Reshaping a nanobody against YhbY

The target is YhbY, a ribosome assembly RNA-binding protein from Gammaproteobacteria: MLSNPQVRHLRSLAHHLDAMLQTGDKGLTEAVQKEISIALSAHELIKVKLNAERDERAAMTDEIVAWQQCELVQSIGKTIVLYKHNSKAPKITLPKA

The starting binder is a nanobody: QVQLQESGGGLVQAGGSLRLSCAASGYSISRYIMGWYRQAPGKEREFVAAILRNGRTFYADSVKGRFTISRDNAKNTVYLQMNSLKPEDTAVYYCAALARSSTYPFYWGQGTQVTVSS

Modelled complex:
């Protein structure tokens, strides 16, 4: 579980990120979930654009977090910021909790 | 903080059925996304099924049509009905609660072993 200082740090890092991937015409497919998993493993902190309306974006966000076992750092418009620590190949140093 | 206790695991022959239960205490499960996960020996823990606060469910493709997640808010309990079990379903099954908050913290149960013999 991320502390408030850790979330603020991740949000600061994410400020300049562009969406690394987005949902397509078929929405949140298993292929998209695999792409998200690869991106989280490689970068730990990513932006994903959800091409859907508000209620479906909320459901997609829940589904992604549950599937990936990741953290939701931020939700702005149609973009979500996700974090997942990679203990085998860490990329980001978090402040103390 | 929610505390979770799984039960209902055991040994079953291929083609058989089991029903897992996850009793929650400390907070109402209606406020969480409830999920089932599993970890086979030598593998990473993987997603199995989840039920959203509004009752919408979703499943990993490997279990669709065979497994059903459900909940009983009055009993503060989540279930996983597992039908047509296969040897590859052998794993420790974990219940989890996900708070939809700024961090989406996961609260995990202790796990229950499911073993499917051929």
């Amino acid at each position: 579980m991320l502390s408030n200082p850790q979330v603020r740090h991740l949000r600061s890092l994410a400020h300049h990120l562009d969406a690394m991937l987005q949902t397509g015409d078929k929405g949140l497919t298993e292929a998209v979930q695999k792409e998200i998993s690869i991106a989280l493993s490689a970068h730990e902190l990513i932006k994903v654009k959800l091409n859907a309306e508000r209620d479906e974006r909320a459901a997609m966000t829940d589904e992604i977090v549950a599937w990936q076992q990741c953290e939701l750092v931020q939700s702005i418009g149609k973009t979500i910021v996700l974090y997942k620590h990679n203990s085998k190949a860490p990329k980001i140093t978090l402040p103390k909790a | 903080q929610v505390q979770l206790q799984e039960s209902g695991g055991g040994l079953v022959q291929a083609g058989g059925s089991l029903r897992l239960s996850c009793a929650a205490s400390g907070y109402s499960i209606s406020r969480y996304i409830m999920g089932w996960y599993r970890q086979a020996p030598g593998k990473e823990r993987e997603f199995v099924a989840a039920i959203l606060r509004n009752g919408r469910t979703f499943y990993a493709d490997s279990v669709k049509g065979r497994f059903t997640i459900s909940r009983d808010n009055a009993k503060n309990t989540v279930y996983l009905q597992m039908n047509s079990l296969k040897p590859e379903d052998t794993a420790v099954y974990y219940c989890a609660a996900l708070a939809r908050s700024s961090t989406y913290p996961f609260y995990w149960g202790q796990g229950t072993q499911v073993t499917v013999s051929s």

The site centers on a target helix running through Glu56, Asp62, Glu63, Val65, Ala66 and Trp67, and extends to Gln69, Leu72 and the N-terminal Met1. The nanobody meets it with its three CDR loops and its framework, where Tyr37 hydrogen-bonds to the backbone of target Ala66, Arg45 hydrogen-bonds to target Gln69, and Phe47 rests on target Ala66 and Trp67. Numbering is sequential along each chain, not by an antibody scheme.

All structures and binding outcomes here are computed predictions, not laboratory measurements. Each step makes two replacements in the nanobody and is compared with the running best, initially the starting design.

What happens with Arg100Ser and Ser102Gly in CDR3? Arg100 lies against target Ala58 and forms a salt bridge with target Asp62, while Ser102 grazes target Arg11, Leu72 and Val73. Predicted affinity decreases sharply, and no reliable binding arrangement emerges. Serine cannot supply the charge that pairs with the aspartate, and glycine may loosen the loop, so either could contribute.

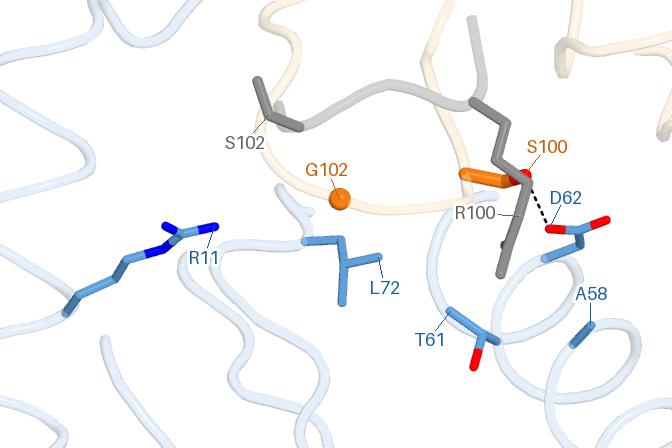
Arg100Ser and Ser102Gly near target Arg11, Ala58 and Asp62, with old side chains in gray, new ones in orange and target residues in blue. These views use one predicted model apiece and draw its polar contacts as dashes; a bond that most other predictions lack is treated as absent in the text.

How do Leu98Phe and Phe106Tyr fare? Both are in CDR3, with Leu98 on target Val65 and Ala66, and Phe106 on target Val65 and Gln69. The variant is expected to be a much weaker binder, and its placement is uncertain. A ring at 98 may crowd the helix, and the added hydroxyl at 106 may lack room or a partner.

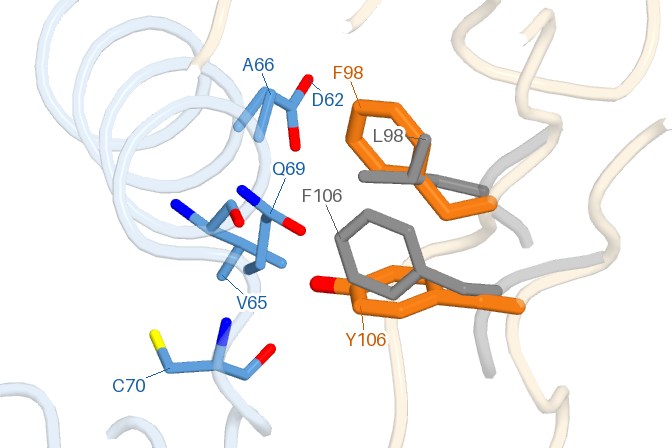
Leu98Phe and Phe106Tyr, overlaid on the earlier pose, near target Val65, Ala66 and Gln69.

What about Arg100Lys with Thr103Val? Arg100 pairs with target Asp62, and Thr103 in CDR3 brushes target Met1, Leu2, Val7, Glu71 and Leu72. The pair is predicted to destabilize the complex severely, leaving no trustworthy pose. Lysine keeps the charge and valine roughly keeps threonine's shape. Losing the hydroxyl at 103 might matter, but the contacts do not explain so large an effect.

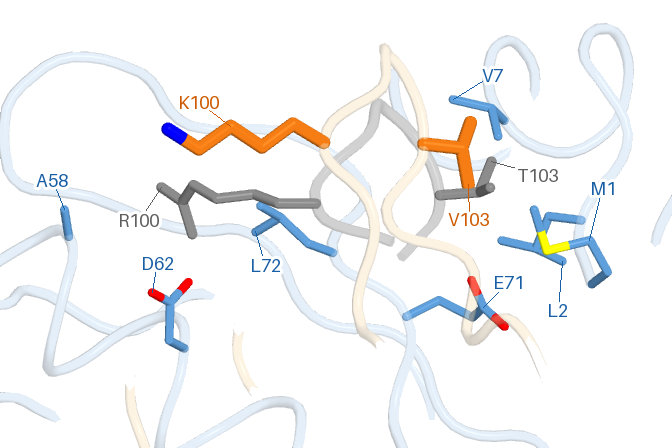
Arg100Lys and Thr103Val with target Met1, Leu2, Val7 and Asp62.

What do Ser102Lys and Tyr107Trp do? These CDR3 residues are peripheral, with Ser102 skimming target Arg11, Leu72 and Val73, and Tyr107 skimming target Met1. Predicted affinity is essentially unchanged, and the starting design stays. Lys102 just reaches target Leu72, Trp107 finds no lasting partner, and the binder's Arg100 loses its packing on target Asp62. Both replaced positions probably have room to spare.

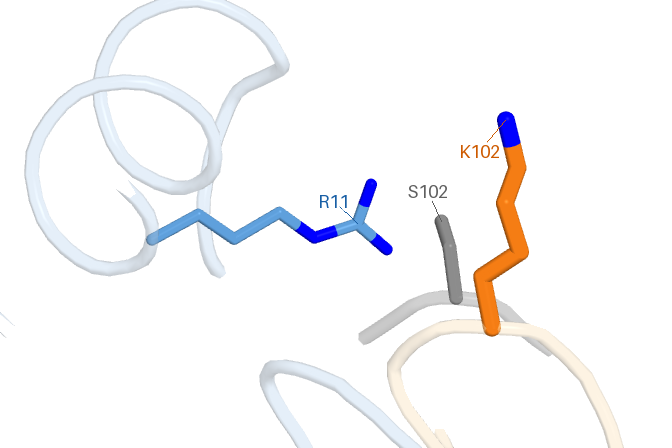
Ser102Lys beside target Arg11.

Where do Leu98Lys and Thr103Asn lead? Leu98 covers target Val65 and Ala66, and Thr103 lightly touches the target's N-terminal region. Together they are predicted to diminish binding. Lys98 only grazes target Val65, and Asn103 remains loosely engaged. In the framework, Tyr37 stops packing on target Ala66 and Arg45 loses its hydrogen bonds to target Gln69. A charge on this nonpolar patch plausibly unsettles its neighbors.

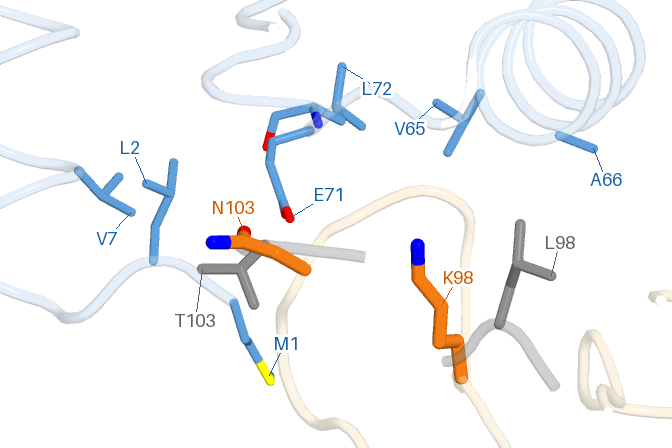
Leu98Lys and Thr103Asn with target Met1, Leu2, Val65 and Ala66.

How does the complex respond to Phe58Val and Thr103Gln? Phe58 in CDR2 rests on target Glu63 and Ala66, while Thr103 makes only glancing contacts around target Met1. Predicted affinity increases, and this becomes the running best. Val58 sits against target Glu63 and Trp67, and Gln103 hydrogen-bonds to target Asn4, although the binder's Tyr104 stops packing on target Asp62. Glutamine's longer polar reach may help, as may the compact valine.

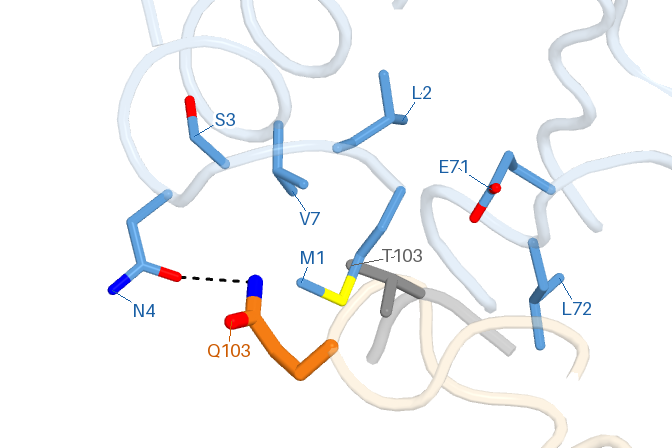
Thr103Gln near target Met1, Leu2, Ser3 and Asn4.

What comes of adding Ser30Thr and Leu98Ile? Ser30 in CDR1 has no persistent target contact, and Leu98 lies over target Val65 and Ala66. The result is expected to be a stronger binder, so both replacements are carried forward. Thr30 stays clear of the target, and Ile98 settles on target Ala66. The binder's Tyr104 gains packing on target Thr61 and Asp62, while Leu52 leaves target Ala59 and Gln103 releases target Asn4. Isoleucine's branching may seat CDR3 better, though an indirect effect of Thr30 cannot be excluded.

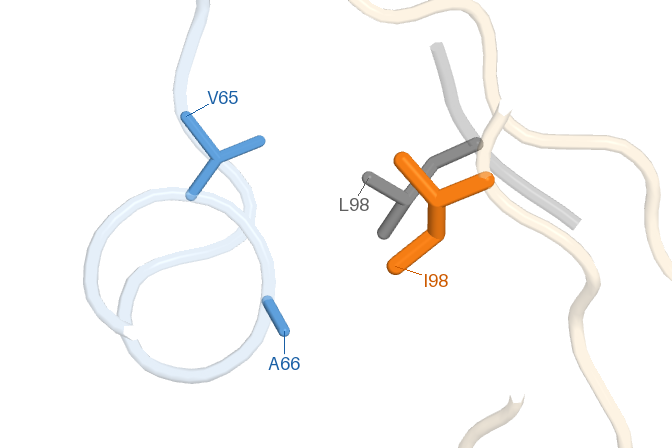
Leu98Ile against target Val65 and Ala66.

What is the effect of Ile98Trp and Tyr104Leu? Ile98 touches target Ala66, while Tyr104 in CDR3 spreads across target Thr61, Asp62, Val65 and Leu72 and hydrogen-bonds to the aspartate. Predicted affinity decreases steeply. The nanobody shifts, with Trp98 on target Val65 and Leu104 hardly reaching target Met1, and the framework's backbone hydrogen bonds involving target Ala66 and Gln69 disappear. Tryptophan probably needs too much space, and leucine has neither tyrosine's broad face nor its hydroxyl.

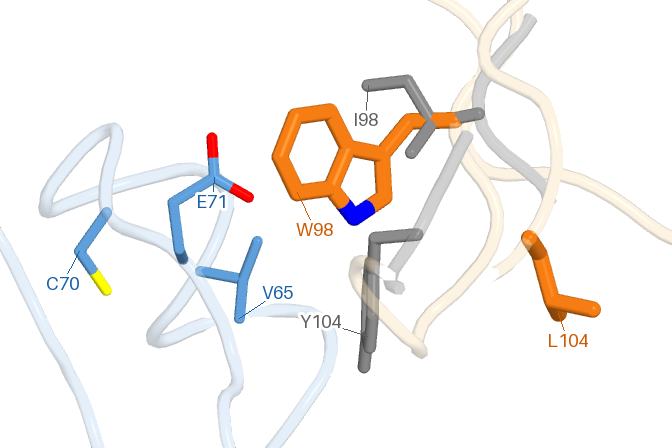
Ile98Trp and Tyr104Leu near target Val65, Cys70 and Glu71, with the old binder overlaid on the new pose.

How do Ile33Thr and Leu52Ala play out? Ile33 in CDR1 leans on target Asp62, and Leu52 in CDR2 on target Asp62 and Glu63. These replacements are predicted to destabilize the complex. Thr33 only brushes target Asp62 and Ala66, and Ala52 loses steady contact. Even acidic residues offer carbon atoms to pack against, and the smaller side chains likely leave them less covered.

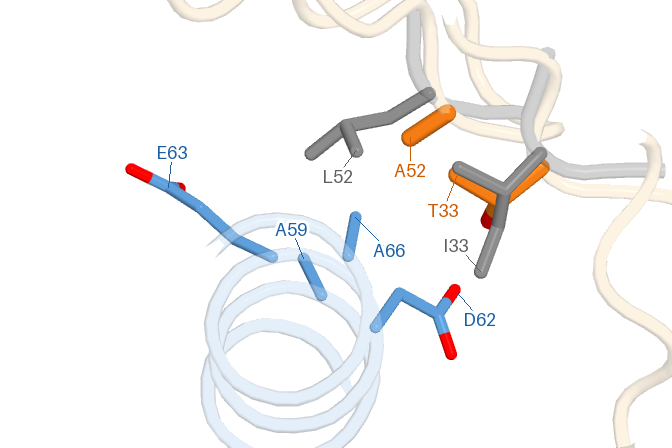
Ile33Thr and Leu52Ala with target Ala59, Asp62, Glu63 and Ala66.

And Leu52Val with Tyr59Ala? In CDR2, Leu52 contacts target Asp62 and Glu63, while Tyr59 skims target Trp67. Predicted binding holds about level, and the running best is unchanged. Val52 keeps both contacts, and the binder's Ala59 still skims the tryptophan. The binder's Arg53 gains contacts with target Ala58, Ala59 and Asp62, while Gln103 slips off target Met1. Valine seems large enough for position 52, and the ring at 59 appears dispensable.

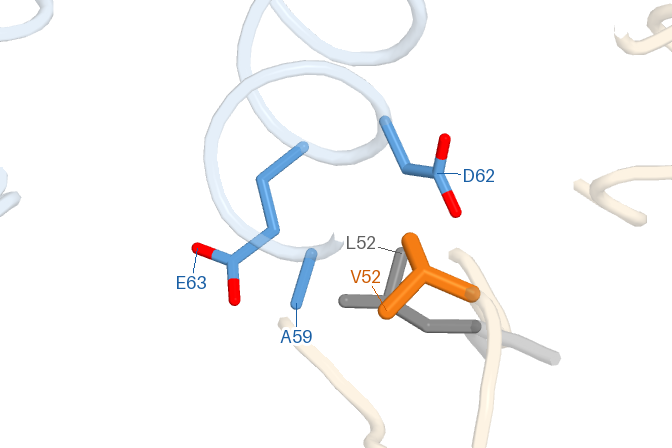
Leu52Val beside target Ala59, Asp62 and Glu63.

What follows from Ile33Tyr and Ile98Arg? The isoleucines rest on target Asp62 and Ala66, respectively. This pair is predicted to diminish binding greatly. The nanobody moves, so that Tyr33 lies on target Ala66 and hydrogen-bonds to target Gln69, while Arg98 forms a salt bridge with target Glu71. The framework again loses its backbone hydrogen bonds. The new polar contacts apparently cannot repay the loss of the original fit.

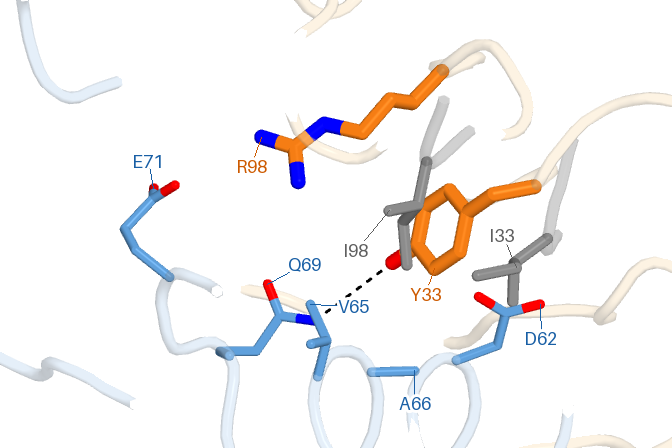
Ile33Tyr and Ile98Arg with target Asp62, Ala66, Gln69 and Glu71.

What do Ile33Lys and Gln103Phe bring? Ile33 sits on target Asp62, and in the running best Gln103 touches target Met1 and Val7 and hydrogen-bonds to the backbone of target Leu2. A far weaker binder is expected, with no dependable pose. Lysine might seem a natural partner for aspartate, but this spot may need compact packing instead. Phenylalanine also cannot make glutamine's hydrogen bond.

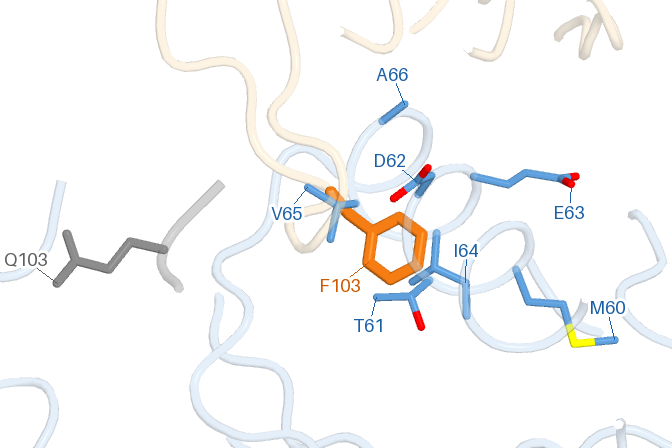
Gln103Phe, overlaid on the earlier pose, with target residues Met60 through Ala66.

How do Arg56Ile and Arg100Lys compare with the running best? Arg56 in CDR2 forms salt bridges with target Glu56 and Glu63, and Arg100 with target Asp62. Predicted affinity falls a long way, and the nanobody cannot be placed with confidence. Isoleucine removes a positive charge facing an acidic surface, a plausible cause, though the lysine may share responsibility.

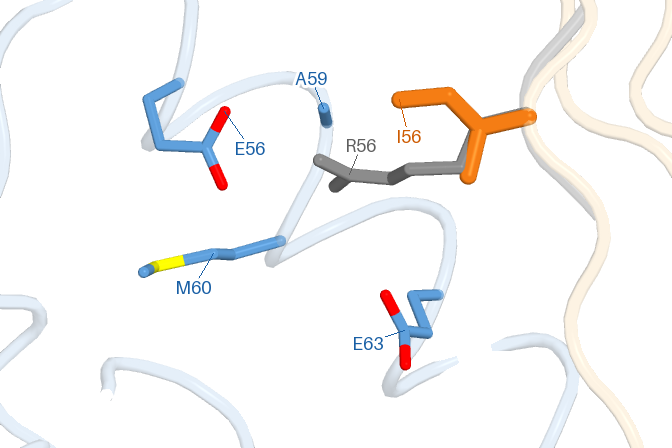
Arg56Ile, overlaid on the earlier pose, near target Glu56 and Glu63.

What about Ala50Ile and Phe106Asp? Ala50 in CDR2 just reaches target Ala66, and Phe106 lies against target Val65 and Gln69. The combination is predicted to destabilize the complex markedly. In a shifted pose, Ile50 presses on target Ala66, Asp106 has no stable contact, and Tyr37 and Arg45 in the framework lose their backbone hydrogen bonds. Aspartate is probably a poor cover for the target's valine, and added bulk at 50 may push the helix away.

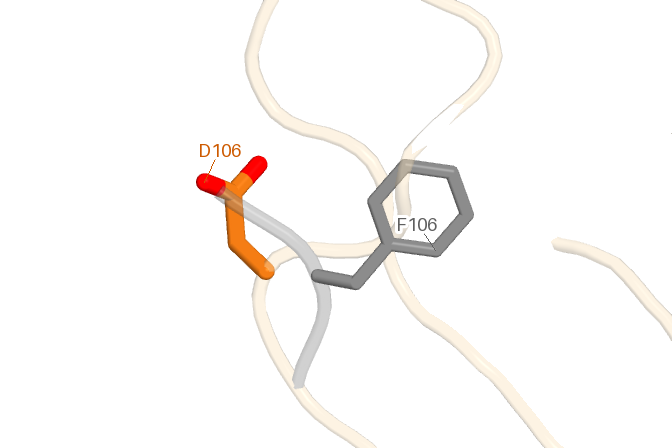
Phe106Asp, with the old binder overlaid on the new pose and no target residue close enough to draw.

What happens with Val58Tyr and Arg100Trp? Val58 contacts target Glu63 and Trp67, and Arg100 pairs with target Asp62. Predicted affinity decreases substantially, and the nanobody binds in a different orientation. Tyr58 hydrogen-bonds to target Glu63, while Trp100 lies across target Ala58, Thr61 and Leu72 and hydrogen-bonds to target Asp62. These contacts seem not to compensate for the lost salt bridge and the rearrangement.

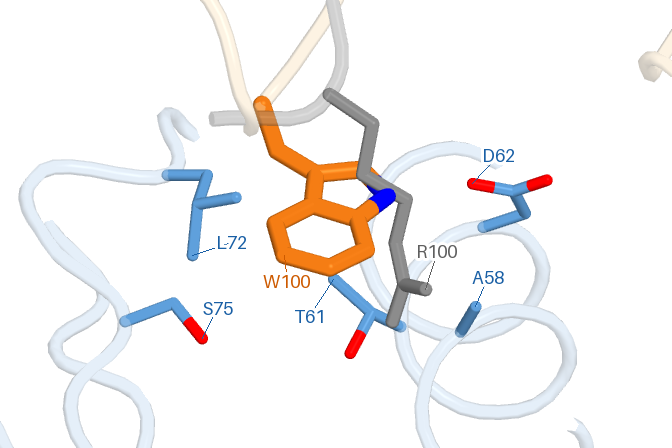
Arg100Trp near target Ala58, Thr61, Asp62 and Leu72, with the old binder overlaid on the new pose.

How do Asn54Ile and Pro105Arg fare? Asn54 in CDR2 grazes target Ala59, and Pro105 in CDR3 now only grazes target Met1. They are predicted to boost binding, and both join the running best. Ile54 remains a light contact, while Arg105 packs against target Met1. Elsewhere in the binder, Leu52 returns to target Ala59, Gln103 packs on target Leu2, and Asp61 gains a backbone hydrogen bond with target Glu30. Arginine's long side chain may secure the target's N-terminus, but its effect cannot be separated from isoleucine's.

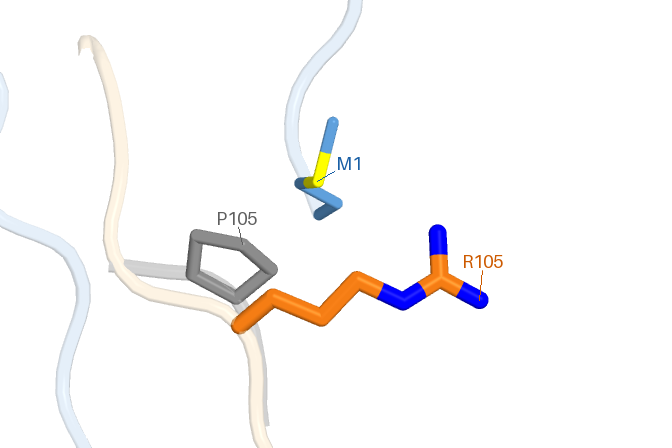
Pro105Arg beside target Met1.

What is the result of Val58Phe and Tyr104Val? Val58 touches target Glu63 and Trp67, while Tyr104 spans target Thr61, Asp62, Val65 and Leu72. The variant is expected to be a weaker binder. Phe58 adds contact with target Ala66, but Val104 keeps only target Val65 and Leu72, losing the hydrogen bond to the aspartate. The shortened reach at 104 is a likely cost, although the restored phenylalanine may contribute.

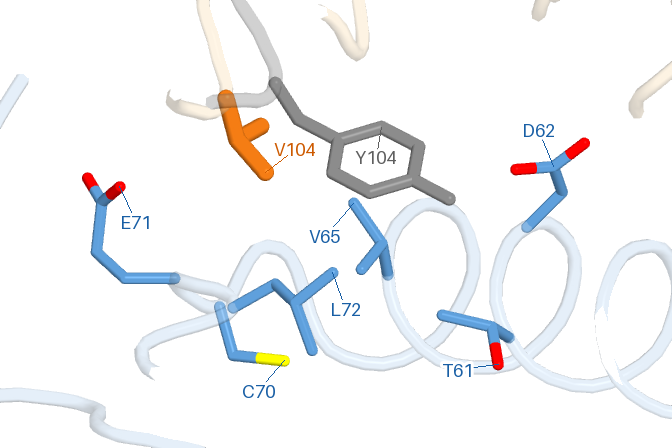
Tyr104Val with target Thr61, Asp62, Val65 and Leu72.

Where do Val58Arg and Arg100Lys leave things? Val58 rests on target Glu63 and Trp67, and Arg100 bridges to target Asp62. Predicted affinity is about the same, so the running best stands. Arg58 forms a salt bridge with target Glu63, and Lys100 preserves the one with target Asp62. Lysine can therefore serve at 100 in this setting. Its earlier losses may reflect the accompanying replacements, or Arg58 may be compensating here.

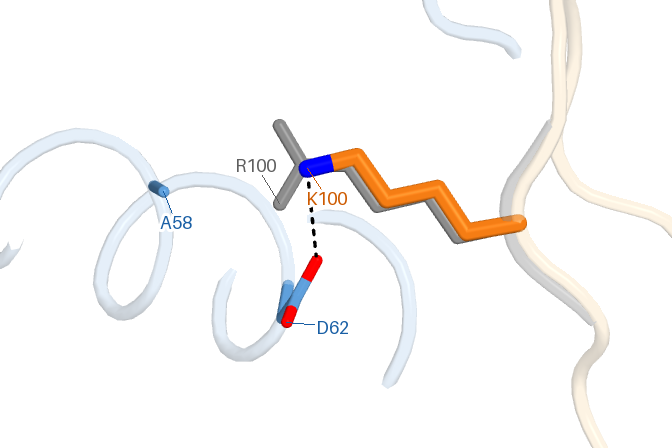
Arg100Lys near target Ala58 and Asp62.

What do Leu52Glu and Gln103Phe do? Leu52 lies on target Ala59, while Gln103 packs against target Leu2 and hydrogen-bonds to its backbone. The pair is predicted to diminish binding. Glu52 puts a negative charge near target Glu63, Phe103 rests on target Met1 without the hydrogen bond, and the binder's Arg56 loses its salt bridge to target Glu56. Charge repulsion and the missing polar contact could both be responsible.

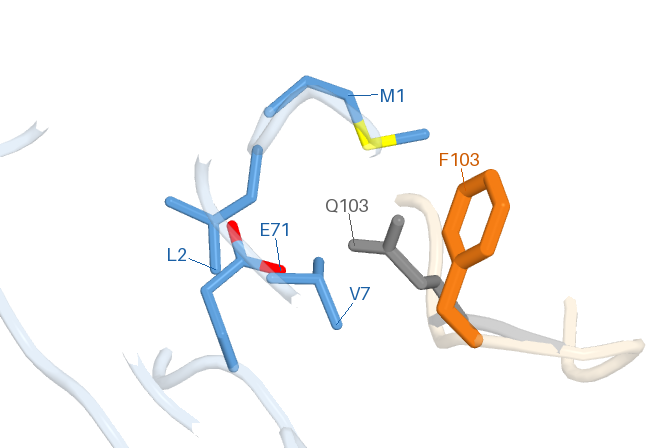
Gln103Phe near target Met1, Leu2, Val7 and Glu71.

The best design overall carries Ser30Thr, Asn54Ile, Phe58Val, Leu98Ile, Thr103Gln and Pro105Arg. It is expected to be a much stronger binder than the start, and its interface is modelled with confidence.

Its sequence is: QVQLQESGGGLVQAGGSLRLSCAASGYSITRYIMGWYRQAPGKEREFVAAILRIGRTVYADSVKGRFTISRDNAKNTVYLQMNSLKPEDTAVYYCAAIARSSQYRFYWGQGTQVTVSS

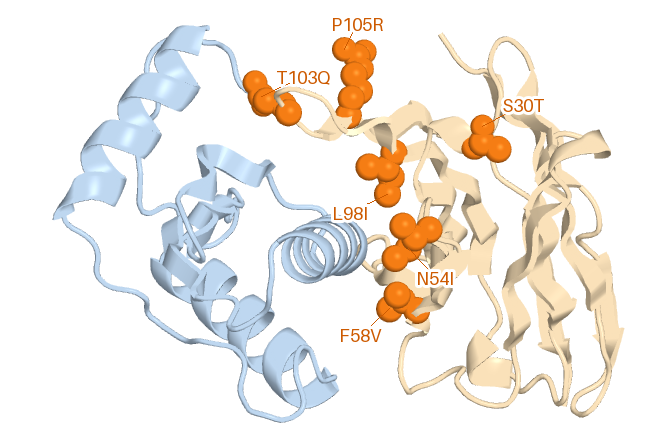
The final complex, with the target in pale blue, the binder in pale orange and side chains that differ from the start as orange spheres.

The predictions favor a binder that covers target Val65 and Ala66 with closely fitting nonpolar side chains: isoleucine at 98 and phenylalanine at 106, with a small alanine at 50. That fit appears to let framework Tyr37, Arg45 and Phe47 hold target Ala66, Trp67 and Gln69. Along the acidic part of the helix, they favor positive charge at binder positions 56 and 100, supported by Arg53, with isoleucine at 33 and leucine or valine at 52. Binder Tyr104 supplies both broad packing and a hydrogen bond to target Asp62, while Gln103 and Arg105 engage the target's N-terminus. Position 58 accommodates valine or arginine.

Because replacements came in pairs, these preferences are inferences. The predictions argue against rings or charges at 33 and 98, acids at 52 and 106, uncharged residues at 56 and 100, smaller side chains at 104, and new contacts gained by shifting the framework out of place.